Engineer: The target is a putative acetyltransferase from Actinomycetes: MLGRLAIRHRLTPALEKAGGHIGYDVRPSARRQRHATAMLAAALPLACSLGITHALLTCDETNTASQRVIEANGGRSIDMAGHKRRYQVPTS

The starting minibinder is: NDPSEVGTIQLFLFRKKGKTRIFVKPALYSGRALFYVLYLDKDLRVVGARRIRQSEIPREILGAVLNA

Modelled complex:
Amino acid sequence: MLGRLAIRHRLTPALEKAGGHIGYDVRPSARRQRHATAMLAAALPLACSLGITHALLTCDETNTASQRVIEANGGRSIDMAGHKRRYQVPTS
Amino acid sequence: NDPSEVGTIQLFLFRKKGKTRIFVKPALYSGRALFYVLYLDKDLRVVGARRIRQSEIPREILGAVLNA
């Protein structure tokens, strides 16, 4: 198993700060970035089917691999929550 | 009893013998464990999907899928 991803329909206050609509585990490797990018791309239509038009994602500021995966899927940085950078990703 | 768990969809990326699949555990399921598999081409684009039974999930990831 190379990775996993969760889509959460509703945000609790904790998820708004740290978890977001979509969380995934990305291991540092160039090959795994392509696979993680594909996994997030596959998740976006599923999130759209739940009524999520802009998915909230977060990742550690130091996790450049995850930031690249989010940005490759059209993600845009919106702010910082502690050490985590928050992104919005359009689902359609 | 966490309200945030309602409607959660789980995706599992699996690669074996050069082939990549994404296994999908749906948010709602009604007592029979019906899952989906997404087929990816060599450019990692989704080219197909199929409903599958739990028995079709690779044993290597079955524990993770069931405990998600």

Analyst: All structures and binding effects here are predictions, not measurements, and may be mistaken.

Engineer: The binder's Ile9 touches target Ile7, Leu46 and Leu50, and its Phe12 touches target Met1 and Arg4. Is arginine in place of Ile9, with proline in place of Phe12, a predicted upgrade?

Analyst: No, it's a large predicted downgrade, so the starting design remains the incumbent. No reliable binding position emerges. Charge in a greasy patch or proline distorting the strand could be responsible.

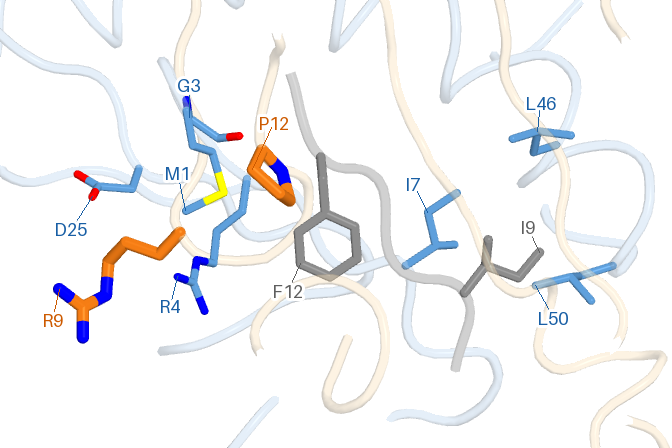
Arginine and proline in place of Ile9 and Phe12, overlaid on the earlier pose near target Met1, Arg4, Ile7 and Leu46, with old side chains gray, new ones orange and target residues blue. The close-ups each come from a single predicted structure, whose polar contacts are dashed; the discussion ignores those that don't recur across predictions.

Engineer: Is the binder predicted to bind more tightly with glycine in place of Ser4, glutamine in place of Leu11 and glutamate in place of Arg15? Ser4 has no steady partner, Leu11 meets target Leu5, Met39, Ala42, Ala43 and Leu46, and Arg15 meets target Leu2.

Analyst: No, predicted binding is essentially unchanged. Gln11 loses target Met39 and Ala42 but keeps the backbone hydrogen bond to Leu5. Glu15 adds a hydrogen bond to target His35, perhaps compensating.

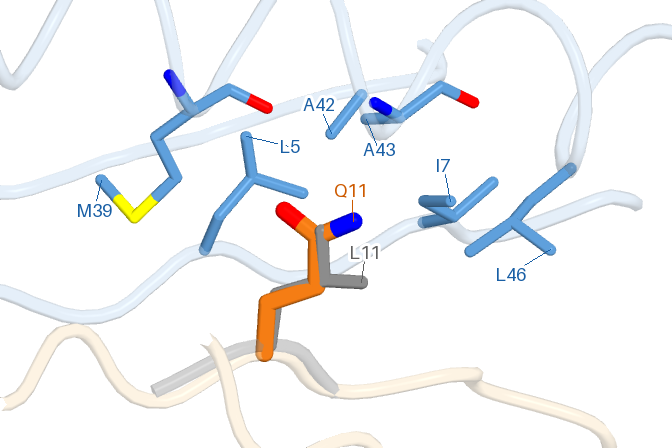
Glutamine in place of Leu11, near target Leu5, Met39, Ala43 and Leu46.

Engineer: Does glutamate in place of Phe12, with lysine in place of Asp43, strengthen predicted binding? The ring rests on target Met1 and Arg4, and the aspartate grazes target Arg34.

Analyst: No, modelled binding gets weaker. Glu12 forms a salt bridge with target Arg4, but both it and binder Ala64 lose target Met1, and Lys43 makes no lasting contact. The charge pair may not repay the lost nonpolar packing.

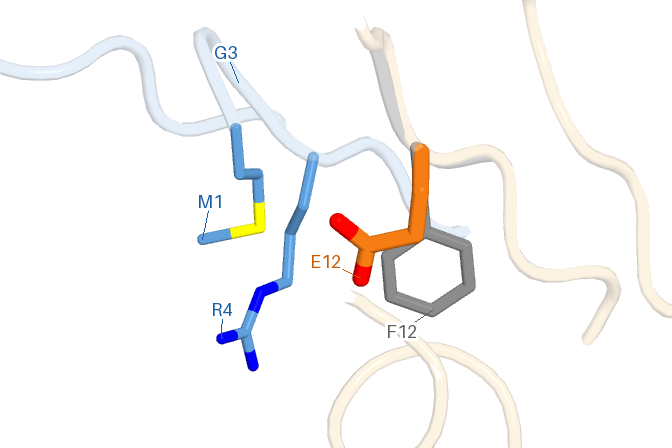
Glutamate in place of Phe12, near target Met1 and Arg4.

Engineer: With isoleucine in place of Thr8, which touches target Ile7, and leucine in place of Ile61, which touches target Met1, is the binder expected to hold on differently?

Analyst: Not really; the predicted hold is as before. Leu61 keeps target Met1, while Ile8 only brushes the target's strand, probably burying little.

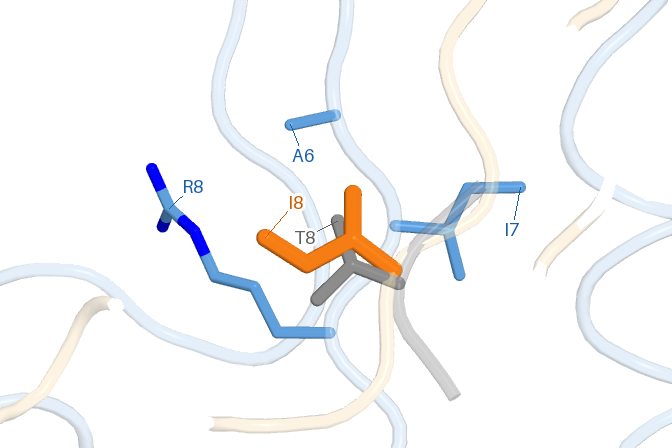
Isoleucine in place of Thr8, near target Ala6, Ile7 and Arg8.

Engineer: Is isoleucine in place of Thr8 a computed upgrade by itself?

Analyst: No, it's predicted to be a sideways move. It skims target Ala6 and Ile7, and binder Gln10 loses target Ala6. Extra hydrophobicity here seems to buy nothing.

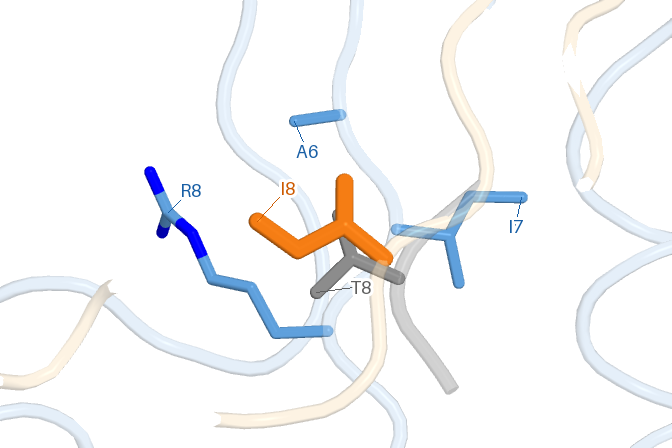
Isoleucine in place of Thr8 as a lone mutation, near target Ala6, Ile7 and Arg8.

Engineer: Take serine in place of Val6, which lacks a steady contact, and phenylalanine in place of Ile9, against target Ile7, Leu46 and Leu50. Is this mutant expected to bind more tightly?

Analyst: No, computed binding is about the same. Ser6 grazes target His9, and Phe9 keeps isoleucine's partners, suggesting that this patch can accommodate a phenyl ring.

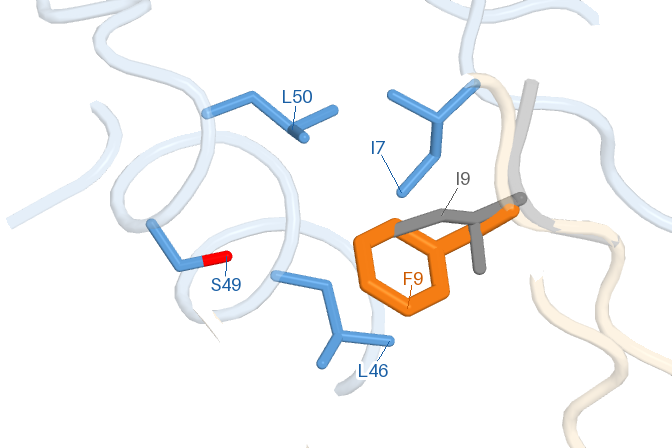
Phenylalanine in place of Ile9, near target Ile7, Leu46 and Leu50.

Engineer: Does leucine in place of Ser4, a loop residue with no stable target contact, strengthen modelled binding?

Analyst: No, expected binding stays about level, probably because leucine finds no partner either.

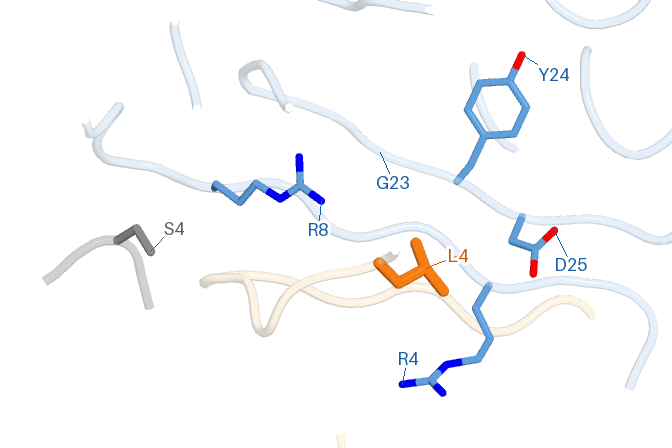
Leucine in place of Ser4, with the old binder overlaid on the new pose and target Arg4, Arg8 and Tyr24 drawn.

Engineer: Does the computed hold change with asparagine in place of Gln10, tyrosine in place of Phe35 and isoleucine in place of Leu44? Gln10 touches target Ala6, Phe35 has no steady partner, and Leu44 reaches from a loop to target Arg34, His35 and Ala38.

Analyst: Yes, this mutant is predicted to hold on better and becomes the incumbent. Asn10 lightly touches target Arg4, Leu5 and Ala6, Tyr35 stays unengaged, and Ile44 trades target Ala38 for Arg31. These contacts don't clearly explain the gain, and no single mutation can claim it.

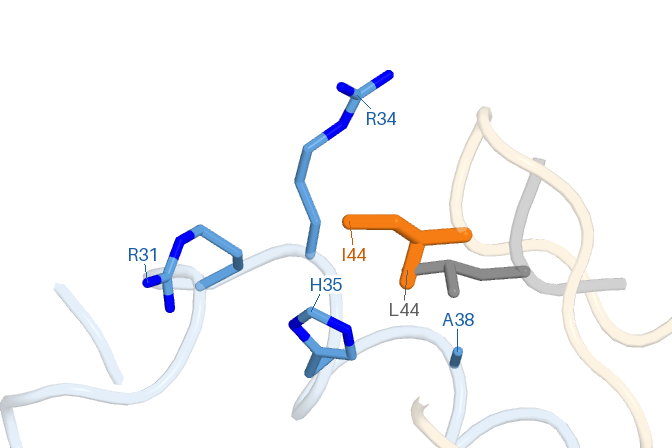
Isoleucine in place of Leu44, near target Arg31, Arg34, His35 and Ala38.

Engineer: Binder Ile44 now meets target Arg31, Arg34 and His35, while binder Gln54 has no regular contact. Is leucine in place of Ile44, with glutamate in place of Gln54, expected to be an upgrade?

Analyst: Yes, it's a predicted upgrade, and both carry forward. Leu44 resumes its original contacts, binder Val6 gains a backbone hydrogen bond to target His9, and binder Leu11 picks up target Ile7 and Leu46. Isoleucine was apparently dispensable, though the two mutations' effects can't be separated.

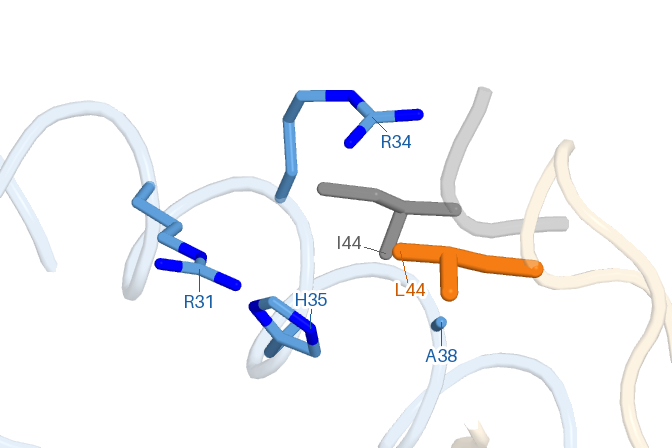
Leucine in place of Ile44, near target Arg31, Arg34, His35 and Ala38.

Engineer: Is modelled binding tighter with histidine in place of Leu11, which sits between the target's strand and helix, and arginine in place of Tyr29, which hydrogen-bonds to target Arg10?

Analyst: No; predicted binding is far weaker, with no dependable arrangement of the complex. A polar ring may fit the pocket poorly, and Arg29 may repel target Arg10.

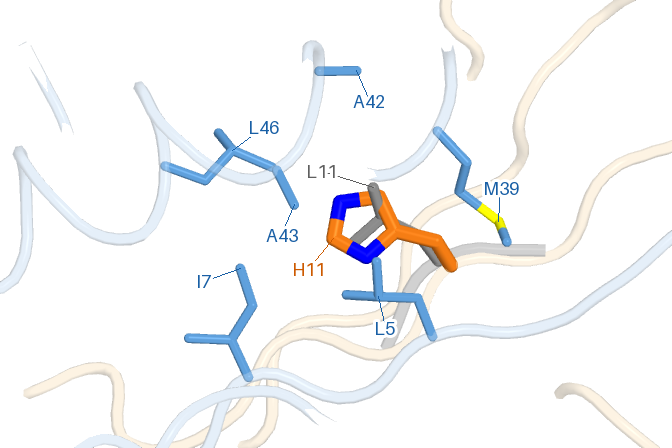
Histidine in place of Leu11, overlaid on the earlier pose near target Leu5, Met39 and Leu46.

Engineer: Consider leucine in place of Ile9, valine in place of Ile22 and leucine in place of Ile61. Ile9 meets target Ile7, Leu46 and Leu50, Ile22 grazes target Ala38, Met39 and Ala42, and Ile61 meets target Met1. Does predicted binding strengthen?

Analyst: No, modelled binding gets much weaker. Leu9 loses target Leu50, and Val22 loses touch with the helix. Leu61 keeps its contact and was tolerated earlier, so poorer packing at the other two positions is the likelier cause.

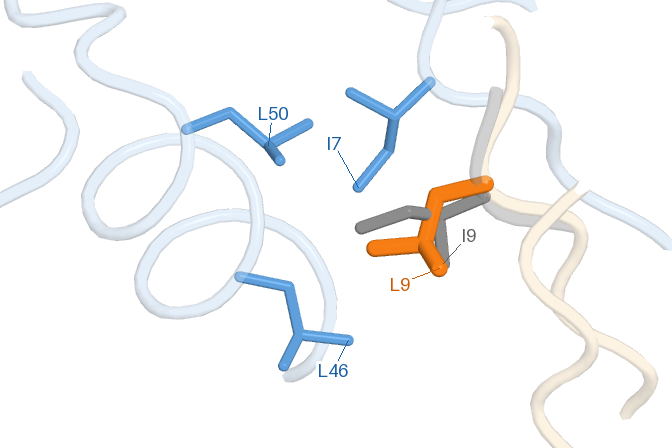
Leucine in place of Ile9, near target Ile7, Leu46 and Leu50.

Engineer: With only valine in place of Ile9, at that same patch, is the binder expected to hold on differently?

Analyst: Yes, it's predicted to lose hold. Val9 keeps its backbone bond and packing with target Ile7 but loses Leu46 and Leu50. One carbon smaller, it seems too short to reach the helix.

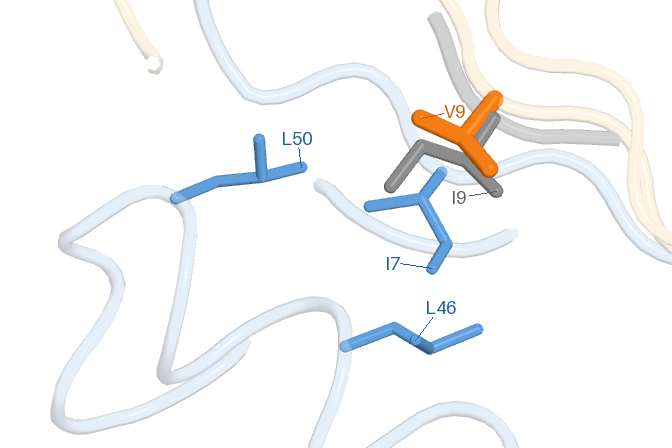
Valine in place of Ile9, near target Ile7, Leu46 and Leu50.

Engineer: Is tryptophan in place of Ile9 a predicted upgrade when paired with tyrosine in place of Arg15? That arginine lies against target Leu2, close to the like charge of target Arg31.

Analyst: No, it's a computed downgrade. Trp9 keeps isoleucine's partners, but binder Val6 loses target Leu50, and binder Leu11 loses target Ile7 and Ala42. Tyr15 trades target Leu2 for His35. The bulky indole may crowd its neighbours, though the tyrosine could also contribute.

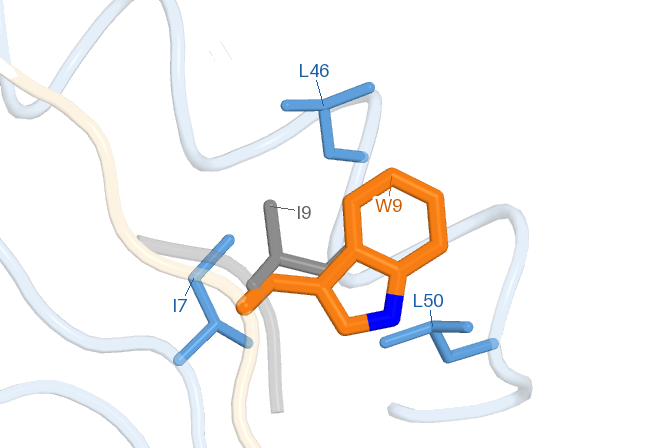
Tryptophan in place of Ile9, near target Ile7, Leu46 and Leu50.

Engineer: Thr20, on the binder's second strand, only just reaches target His35. Is the mutant with tyrosine in place of Thr20 expected to bind more tightly?

Analyst: Yes, it's predicted to bind more tightly and becomes the incumbent. Tyr20 lies against target Leu2 and His35, and binder Ile22 settles onto target Met39. The ring probably spans a gap that threonine leaves open.

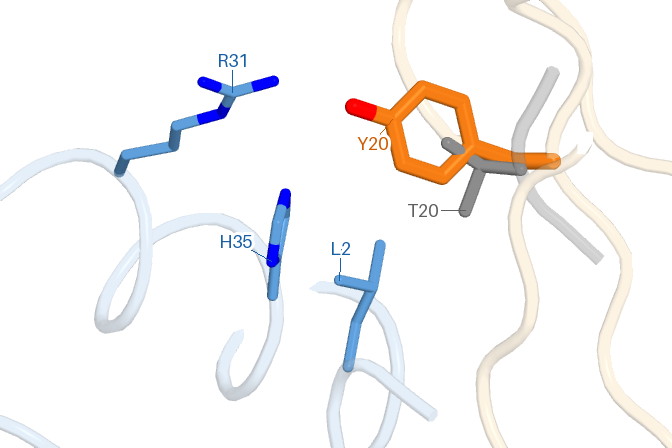
Tyrosine in place of Thr20, near target Leu2, Arg31 and His35.

Engineer: Does tyrosine in place of Leu11, with glutamate in place of Arg15, strengthen computed binding? Leu11 now touches target Leu5, Ile7, Ala42, Ala43 and Leu46, and Arg15 still touches target Leu2.

Analyst: No, predicted binding gets far weaker. Tyr11 loses target Ala42, binder Ile9 loses target Leu50, and hydrogen bonds from binder Gly7 and Tyr29 to target His9 and Arg10 disappear. Glu15 keeps target Leu2 and was tolerated in an earlier mutant, so an oversized ring is the likelier problem.

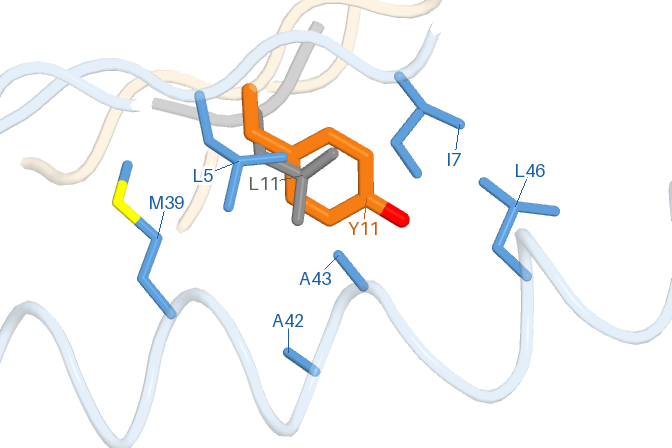
Tyrosine in place of Leu11, near target Leu5, Ile7, Ala42 and Leu46.

Engineer: With just glutamine in place of Leu11, in that same pocket, is the predicted hold any different?

Analyst: Not really; the modelled hold is as before. Gln11 loses target Ile7, Ala42 and Leu46 but hydrogen-bonds to the backbone of target Met39 and Ala43. This flexible side chain may offset lost packing with polar bonds.

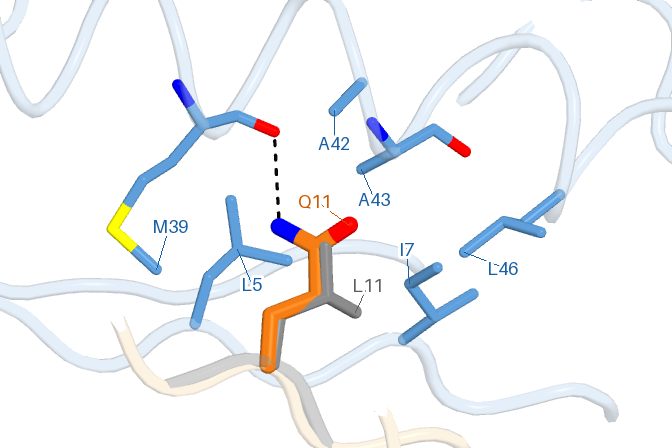
Glutamine in place of Leu11 as a lone mutation, near target Leu5, Met39 and Ala43.

Engineer: Which design comes out best overall?

Analyst: The incumbent, with asparagine in place of Gln10, tyrosine in place of Thr20, tyrosine in place of Phe35 and glutamate in place of Gln54. It has a confidently modelled interface and is predicted to bind far better than the start. Its sequence is: NDPSEVGTINLFLFRKKGKYRIFVKPALYSGRALYYVLYLDKDLRVVGARRIRESEIPREILGAVLNA

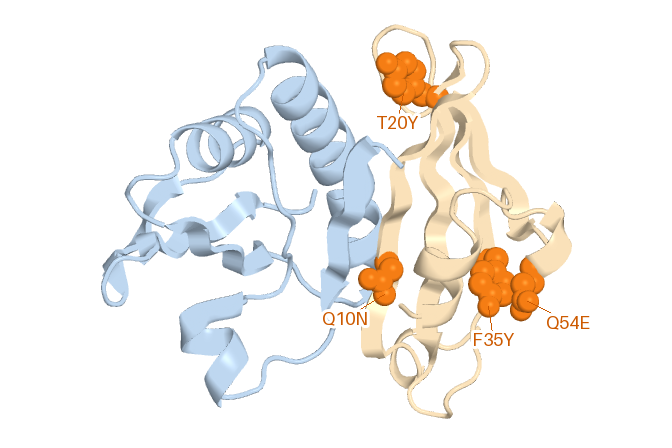
The final complex, with the target pale blue, the binder pale orange and side chains that differ from the start as orange spheres.

Engineer: What does this target want from a binder?

Analyst: The predictions favor a strand that pairs with the target's own, using backbone bonds from binder Gly7, Ile9, Leu11 and Leu13 to target His9, Ile7, Leu5, Gly3 and Leu2. Binder position 9 needs a hydrophobic side chain that reaches target Leu46 and Leu50, such as isoleucine or phenylalanine. Position 11 suits leucine and tolerates glutamine. Around that core, the predictions favor binder Tyr20 against target Leu2 and His35, and retain Phe12 on target Met1, Ile22 on target Met39, Tyr29 on target Arg10 and Leu44 along the target's helix.

They argue against shortening binder Ile9 to valine. Less certainly, since these come with other mutations, they disfavor leucine, tryptophan or arginine at position 9, rings at position 11, and proline or glutamate at position 12.